# Side-chain changes in a minibinder for O-acetyl-ADP-ribose deacetylase

A phenylalanine in a loop just past the end of a β-strand marks this site on O-acetyl-ADP-ribose deacetylase, the target of a 73-residue minibinder. All structures and binding outcomes here are computed predictions, and none comes from an assay.

Target sequence: MDGAIHRAGGPQILQECKEIRARQGGCPTGAAVITGGGRLKASYVIHTVGPVWSGGDNREDELLRSAYWNSLALARERGIRTVSFPSISTGVYHFPVERAARIAVQTVLDFTREHEFEEIRFVLFDGRTHRSFEEAMEELAPV

Starting binder: MTEEERKEYEELFAEIMEELAKDKNHVFVLPENEDFEDYGQIQFAKAKRNGYKMIRLKGLGKNKKPKVFSEKR

Here is the predicted structure of the unmutated complex.
């Protein structure tokens, strides 16, 4: 199955994902893997699986945190200093946006207390999501 | 979602990836399903032409005080 990013990045990203899937049986929810960038100018792409929201009683908070944490850990292992995230699981996976924003921000702050990065970015596609992340930053980031 | 809306979303996403790829020490995190077959986590139900907004954290590391920058595109 071919998605938009795999079309833009060319067949190599998809081929690497297929090889990883064959080797380990997919990617469990909360896990992350890394591939090369293919035709994209970025050296790498990190792929992660966030949880599907089902009411909050199926460890969705822990799994969302794990998706962010493991992505940061992979970036650190490769010496990557700038990481860009979308809002994981808040689209078709229906994670409540305000809750997800707090988890994302808290996880980045927790991880980066012990591991240096030049910059972490959240790339957000609507005003509600952007406001939710701003509010999480105001709540959780030290002044 | 129409085919035109999907193509528009794909073009916006490709523009974001090109901008983010200007620094080879930079990675973008792509949400996927367990089989790496689609972009379900970053797909909006309706493609929007409003662009994207970015929140940037700098000053990250041990004994550092993070700085938050919020910007629009």
């Amino acid at each position: 199955m071919d998605g938009a990013i795999h079309r833009a990045g060319g067949p190599q990203i998809l081929q690497e994902c297929k090889e990883i899937r064959a080797r380990q049986g997919g990617c469990p929810t909360g896990a992350a893997v890394i591939t090369g960038g293919g035709r994209l100018k970025a050296s790498y792409v990190i792929h992660t699986v966030g949880p599907v929201w089902s009411g909050g009683d199926n460890r969705e908070d822990e799994l969302l945190r794990s998706a962010y944490w493991n992505s940061l850990a992979l970036a650190r292992e490769r010496g990557i200093r700038t990481v860009s995230f979308p809002s994981i699981s808040t689209g078709v996976y229906h994670f409540p946006v305000e809750r997800a924003a707090r988890i994302a921000v808290q996880t980045v702050l927790d991880f980066t207390r012990e591991h240096e990065f030049e910059e972490i970015r959240f790339v957000l596609f609507d005003g509600r999501t952007h406001r939710s992340f701003e509010e999480a930053m105001e709540e959780l980031a030290p002044v | 979602m129409t085919e035109e809306e999907r193509k528009e979303y794909e073009e916006l996403f490709a523009e974001i990836m090109e901008e983010l790829a200007k620094d080879k020490n930079h990675v973008f995190v792509l949400p996927e399903n367990e089989d790496f077959e689609d972009y379900g986590q970053i797909q909006f139900a309706k493609a929007k032409r409003n662009g994207y907004k970015m929140i940037r954290l700098k000053g990250l590391g041990k004994n550092k005080k993070p700085k938050v920058f919020s910007e629009k595109r």

That phenylalanine is target F125. Binder strand 1 pairs with the target backbone around I46, T48, T82 and S84, while binder strand 2 runs along target I120 to L124. Each round changes the current lead, initially the starting binder, and is compared with it.

## Round 1: F44Q and L60A

With F44Q in helix 2 and L60A in a loop, predicted affinity decreases. Binder L60 lies against target T112, F117, E119 and I120, whereas binder F44 has no steady contact. The variant cannot be placed on the target with confidence. Losing the leucine's bulk is a plausible cause, but the changes are not separated.

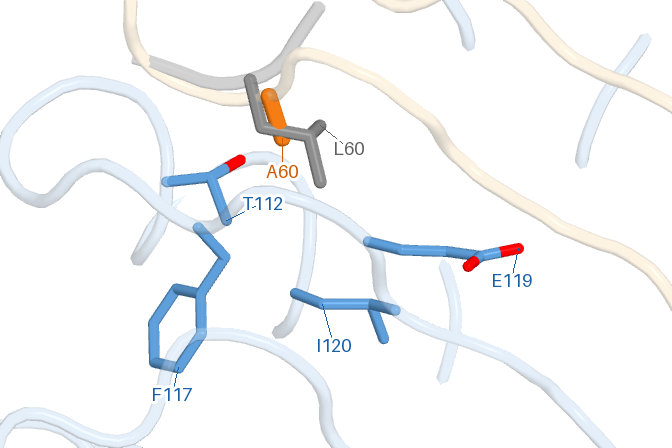
L60A beside target T112, F117, E119 and I120, with the old side chain gray, the new one orange and target residues blue. In every panel, a dashed line is a polar contact in that particular model; a bond that most other predictions lack is treated as absent in the text.

## Round 2: V29E and F44M

Combining V29E in strand 1 with F44M is predicted to be damaging. Binder V29 nestles among target I46, T48, S71 and F85. The glutamate instead meets target I88 and the S89 backbone, and the binder shifts, probably because the largely nonpolar pocket suits a charge poorly. Binder M44 makes no lasting contact, though it may still contribute.

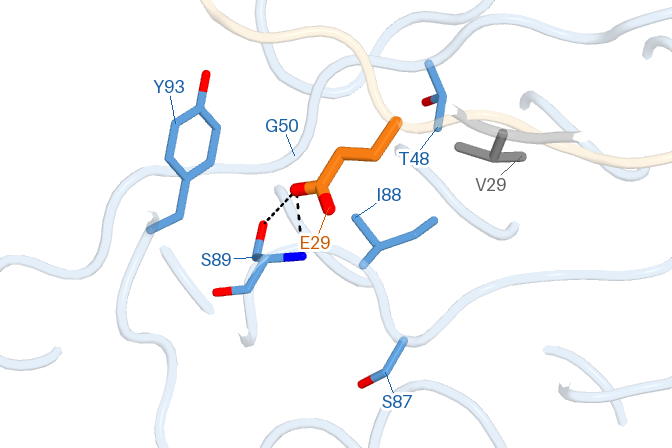
V29E near target T48, I88 and S89, with the old binder laid onto the new pose.

## Round 3: Q41N

Q41N, in helix 2, is predicted to be tolerated. Neither amide holds a contact with the target, so shortening the side chain has little to disturb. The current lead stays.

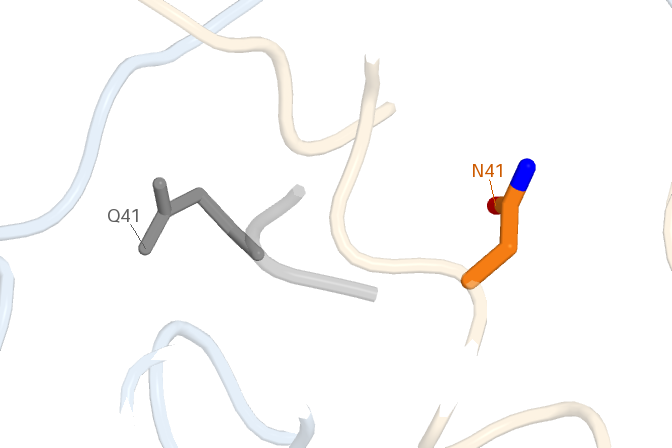
Q41N, with the old binder laid onto the new pose and no target residue close enough to draw.

## Round 4: V68M

Predicted affinity holds steady with V68M in strand 3. The methionine keeps the valine's contact with target M137 and reaches E134, while binder I55 loses touch with M137. This may simply trade one contact for another, and the change is not kept.

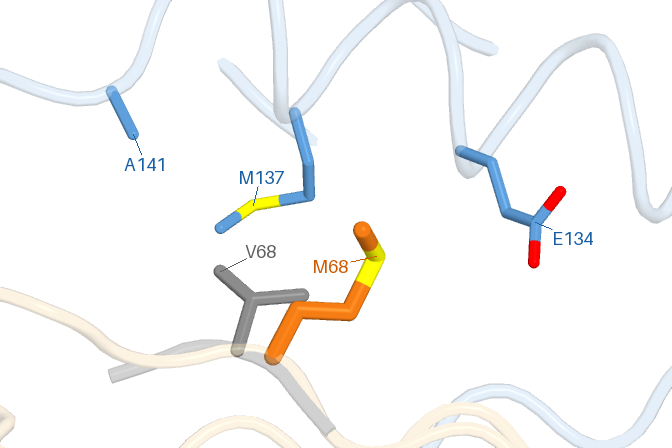
V68M beside target E134, M137 and A141.

## Round 5: F28T

The strand 1 change F28T is predicted to be tolerated. The threonine gives up the ring's contacts with target S84 and P86 but keeps the backbone hydrogen bond to target I46. Strand pairing seems to matter more here than the ring. The current lead retains F28.

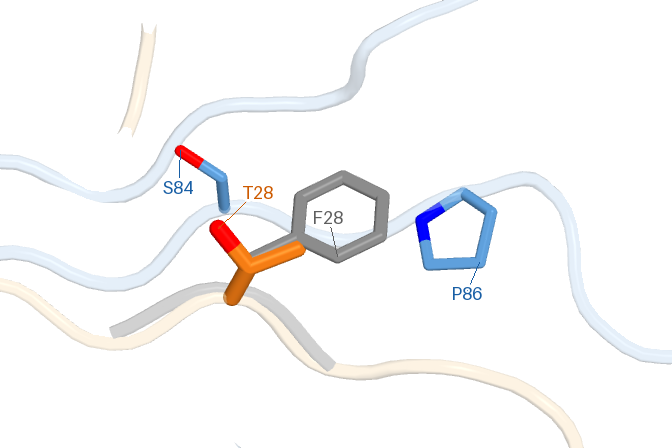
F28T beside target S84 and P86.

## Round 6: Q41F

With Q41F in helix 2, predicted affinity increases greatly, and this becomes the current lead. Like the glutamine, the phenylalanine has no steady target contact. However, binder F44, about a turn along the helix, now meets target P86 and V123. The effect may be indirect, with the nonpolar side chain helping to seat helix 2.

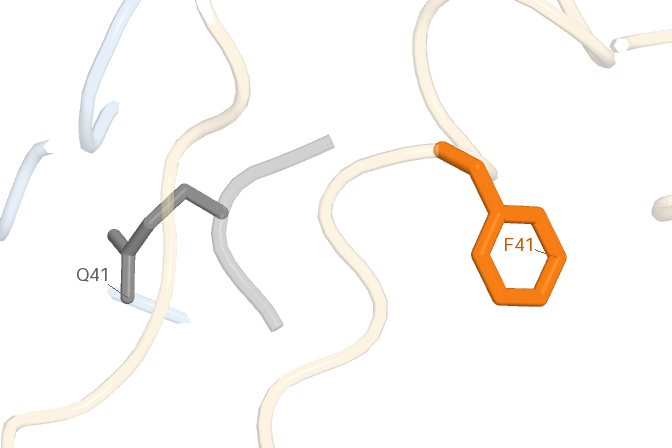
Q41F, with the old binder laid onto the new pose and no target residue close enough to draw.

## Round 7: I55E

I55E, in strand 2, leaves predicted affinity about level and is not adopted. The glutamate preserves the isoleucine's contacts with target H130, F133, E134 and M137. It adds a hydrogen bond to H130 but brings a like charge near E134, and these effects may cancel.

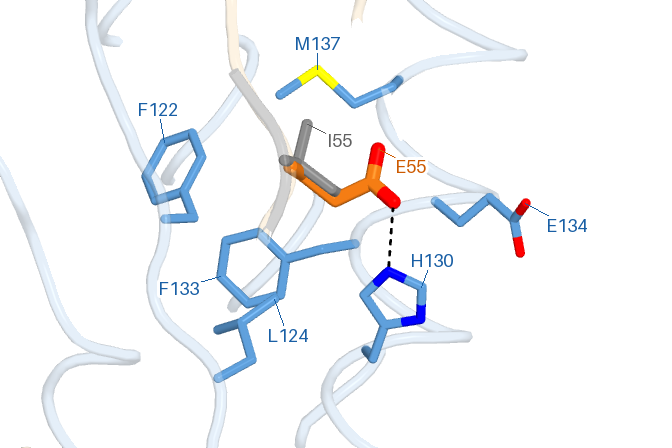
I55E among target F122, H130, F133, E134 and M137.

## Round 8: L30Y and I55T

Together, L30Y in strand 1 and I55T are predicted to be severely damaging. Binder residue 30 trades target V45 for I5. Binder T55 hydrogen-bonds to target H130 but loses F133 and E134, which both isoleucine and glutamate reach. Either a bulky ring at 30 or a short side chain at 55 could be responsible.

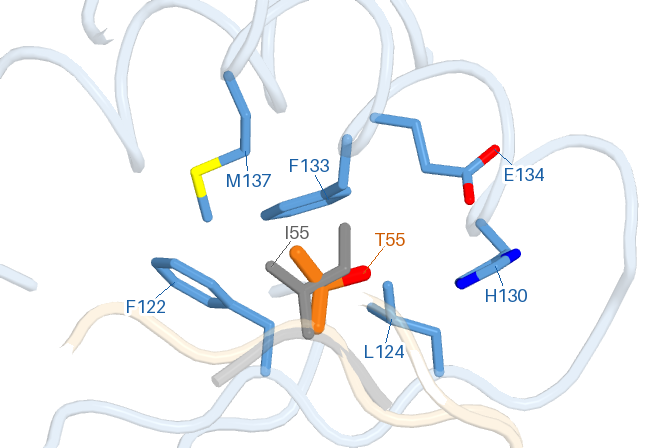
I55T among target F122, H130, F133, E134 and M137.

## Round 9: V29A

Predicted affinity decreases sharply with V29A in strand 1. The alanine still touches target I46 and F85 and bonds to the S84 backbone, but it loses T48 and S71, and the binder shifts. Taken with round 2, this suggests a pocket that needs filling with a nonpolar side chain.

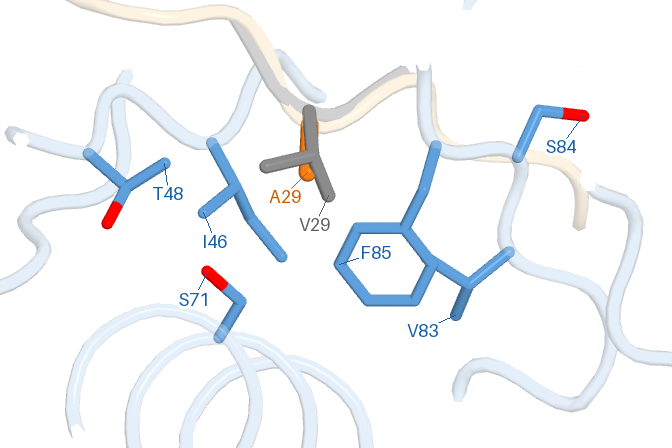
V29A among target I46, T48, S71 and F85.

## Round 10: M17Q

M17Q, in helix 1, is predicted to be highly damaging. Binder M17 rests against target L40. The glutamine keeps that contact and adds hydrogen bonds to the backbone of target R39 and K41, while binder L20 loses target R121 and V123. The new bonds may not repay the cost of moving an amide out of water into a nonpolar spot.

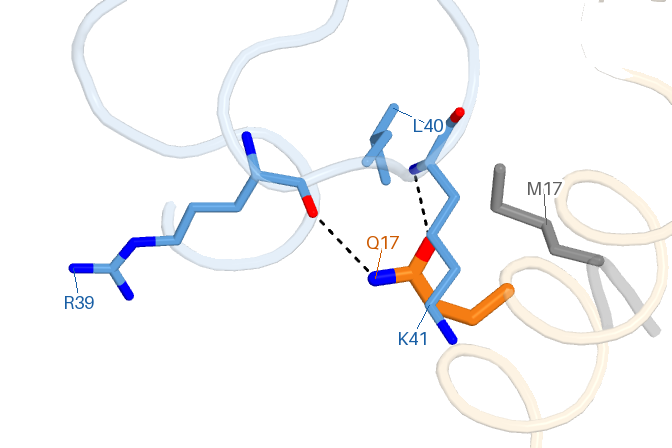
M17Q near target R39, L40 and K41, with the old binder laid onto the new pose.

## Round 11: L30V and M54D

Predicted affinity decreases when L30V in strand 1 accompanies M54D in strand 2. Binder V30 keeps the strand pairing and target V45, and adds I5. Binder D54 touches target R121 as the methionine does, without forming a salt bridge. These contacts do not explain the decline, although aspartate generally suits β-strands poorly.

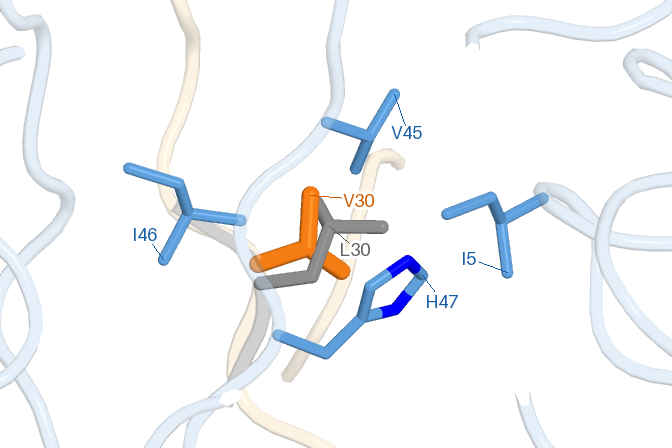
L30V beside target I5, V45, I46 and H47.

## Round 12: L57R and K62L

The pair L57R, in strand 2, and K62L, in the following loop, is predicted to be damaging. Binder R57 keeps target M137 but loses the leucine's contact with F122. Binder residue 62 exchanges a backbone bond to target R113 for contact with E114. A charge may fit this nonpolar patch badly, but either change could be at fault.

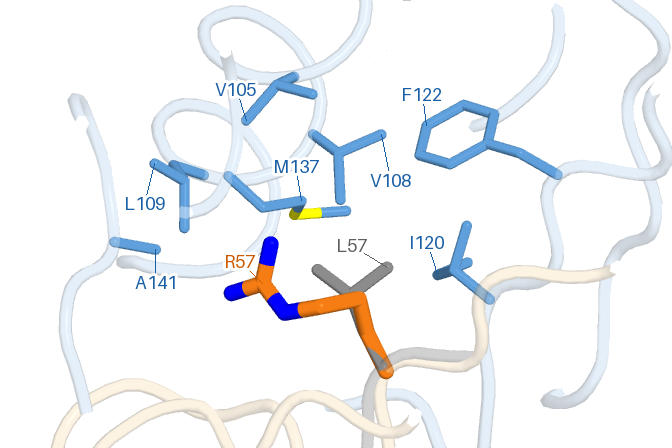
L57R among target V108, L109, I120, F122 and M137.

## Round 13: D35E

The loop change D35E is predicted to be tolerated. Both acids make a hydrogen bond involving the backbone with target R21, so the extra methylene appears to offer nothing. The current lead is unchanged.

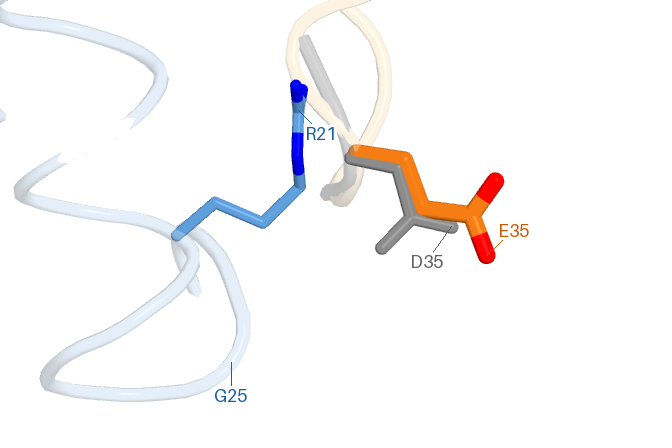
D35E near target R21 and G25.

## Round 14: E32Y and K53S

With E32Y in a loop and K53S in strand 2, predicted affinity increases, and both are carried forward. Binder residue 32 leaves target H47, with the tyrosine lying against V49 and hydrogen-bonding to R21. Binder S53 loses the lysine's contact with target G127 but gains a hydrogen bond to H130. Both hydroxyls find partners, and either change could supply the benefit.

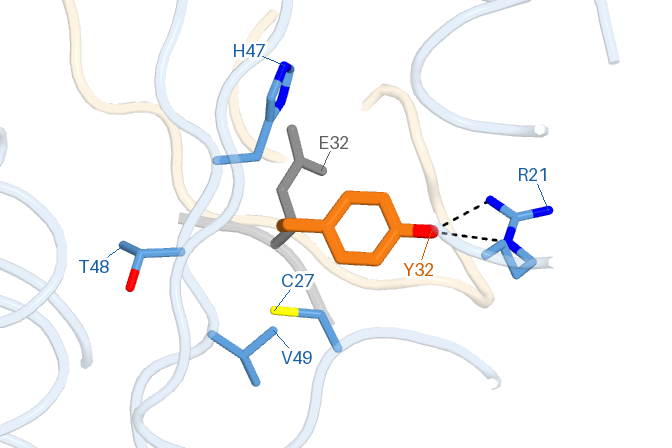
E32Y near target R21, H47, T48 and V49.

## Round 15: F41M and S70T

F41M in helix 2 plus S70T in strand 3 is predicted to be advantageous, giving a new current lead. Binder F41, which by now touches target A4, becomes a methionine against target H6. Binder residue 70 swaps a hydrogen bond to target E134 for contact with H130. Position 41 stays nonpolar and threonine suits strands, but their separate effects are unknown.

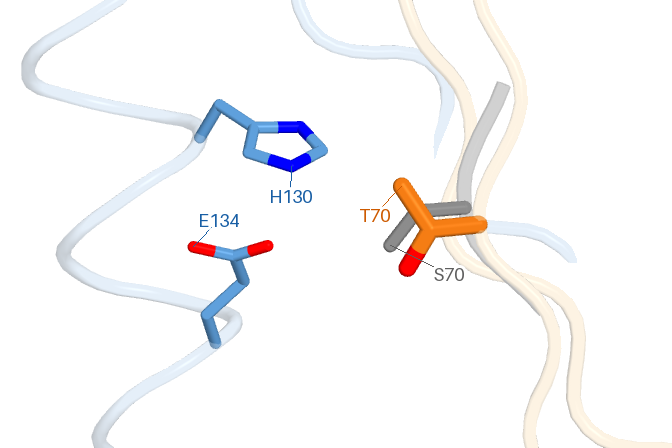
S70T beside target H130 and E134.

## Round 16: E34R and A47S

Predicted affinity decreases steeply with E34R in a loop and A47S in helix 2. Binder E34 forms a salt bridge with target R21, and binder A47 touches target F125. Neither replacement holds a target contact. Reversing the charge and adding a hydroxyl beside the ring could both hurt.

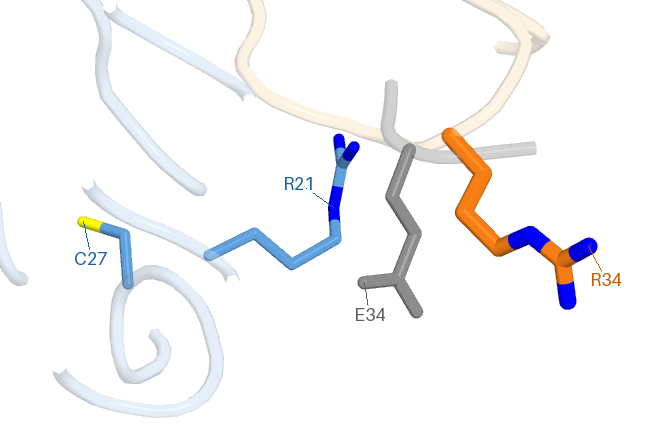
E34R near target R21 and C27.

## Round 17: E34R and F44E

Pairing E34R with F44E in helix 2 is predicted to be very damaging. The salt bridge to target R21 disappears again, and binder E44 makes none of the phenylalanine's contacts with target P86, V123 and F125. A carboxylate is probably a poor match for that surface, though E34R alone might account for the loss.

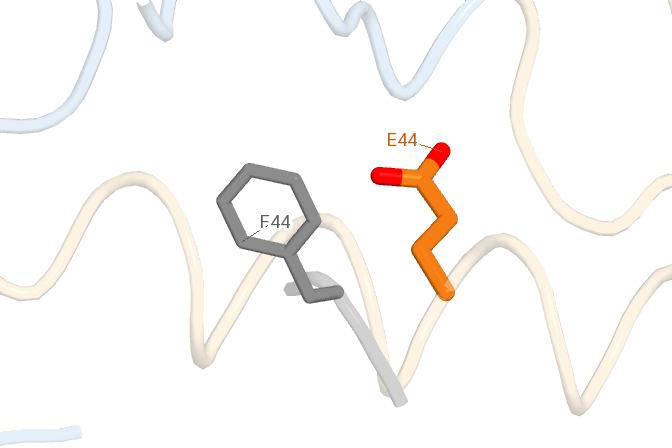
F44E, with the old binder laid onto the new pose and no target residue close enough to draw.

## The final design and what the target favors

The best design comes from round 15 and carries E32Y, Q41M, K53S and S70T relative to the start. Its predicted affinity is far higher, and its interface is modelled with confidence.

Final binder: MTEEERKEYEELFAEIMEELAKDKNHVFVLPYNEDFEDYGMIQFAKAKRNGYSMIRLKGLGKNKKPKVFTEKR

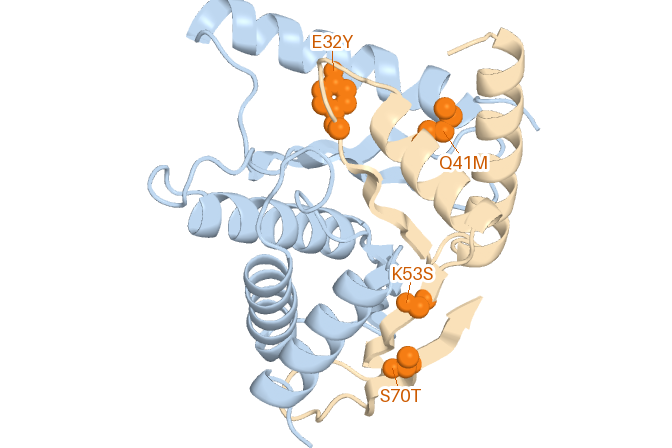
The final complex, with the target pale blue, the binder pale orange and side chains that differ from the start as orange spheres.

The predictions favor two paired binder strands supported by nonpolar side chains. The clearest evidence comes from single changes: valine at binder 29 in the pocket by target I46 and F85, methionine at binder 17 against target L40, and phenylalanine over the amides at binder 41. Methionine also serves at 41, alongside T70.

Paired changes give less certain support for binder F44 and A47 by target F125, binder L30, M54, L57 and L60 along the sheet edges and adjoining loop, and an acid at binder 34 facing target R21. Binder Y32, which ends up against target I13, L14 and V49, is favored together with S53 beside target H130.

Binder positions 28, 35 and 68 accept the substitutions tried, and 55 accepts glutamate, which still reaches target F133. The predictions argue against shrinking binder V29, making M17 polar and, more tentatively, placing charges at 29, 44 or 57 or reversing the charge at 34.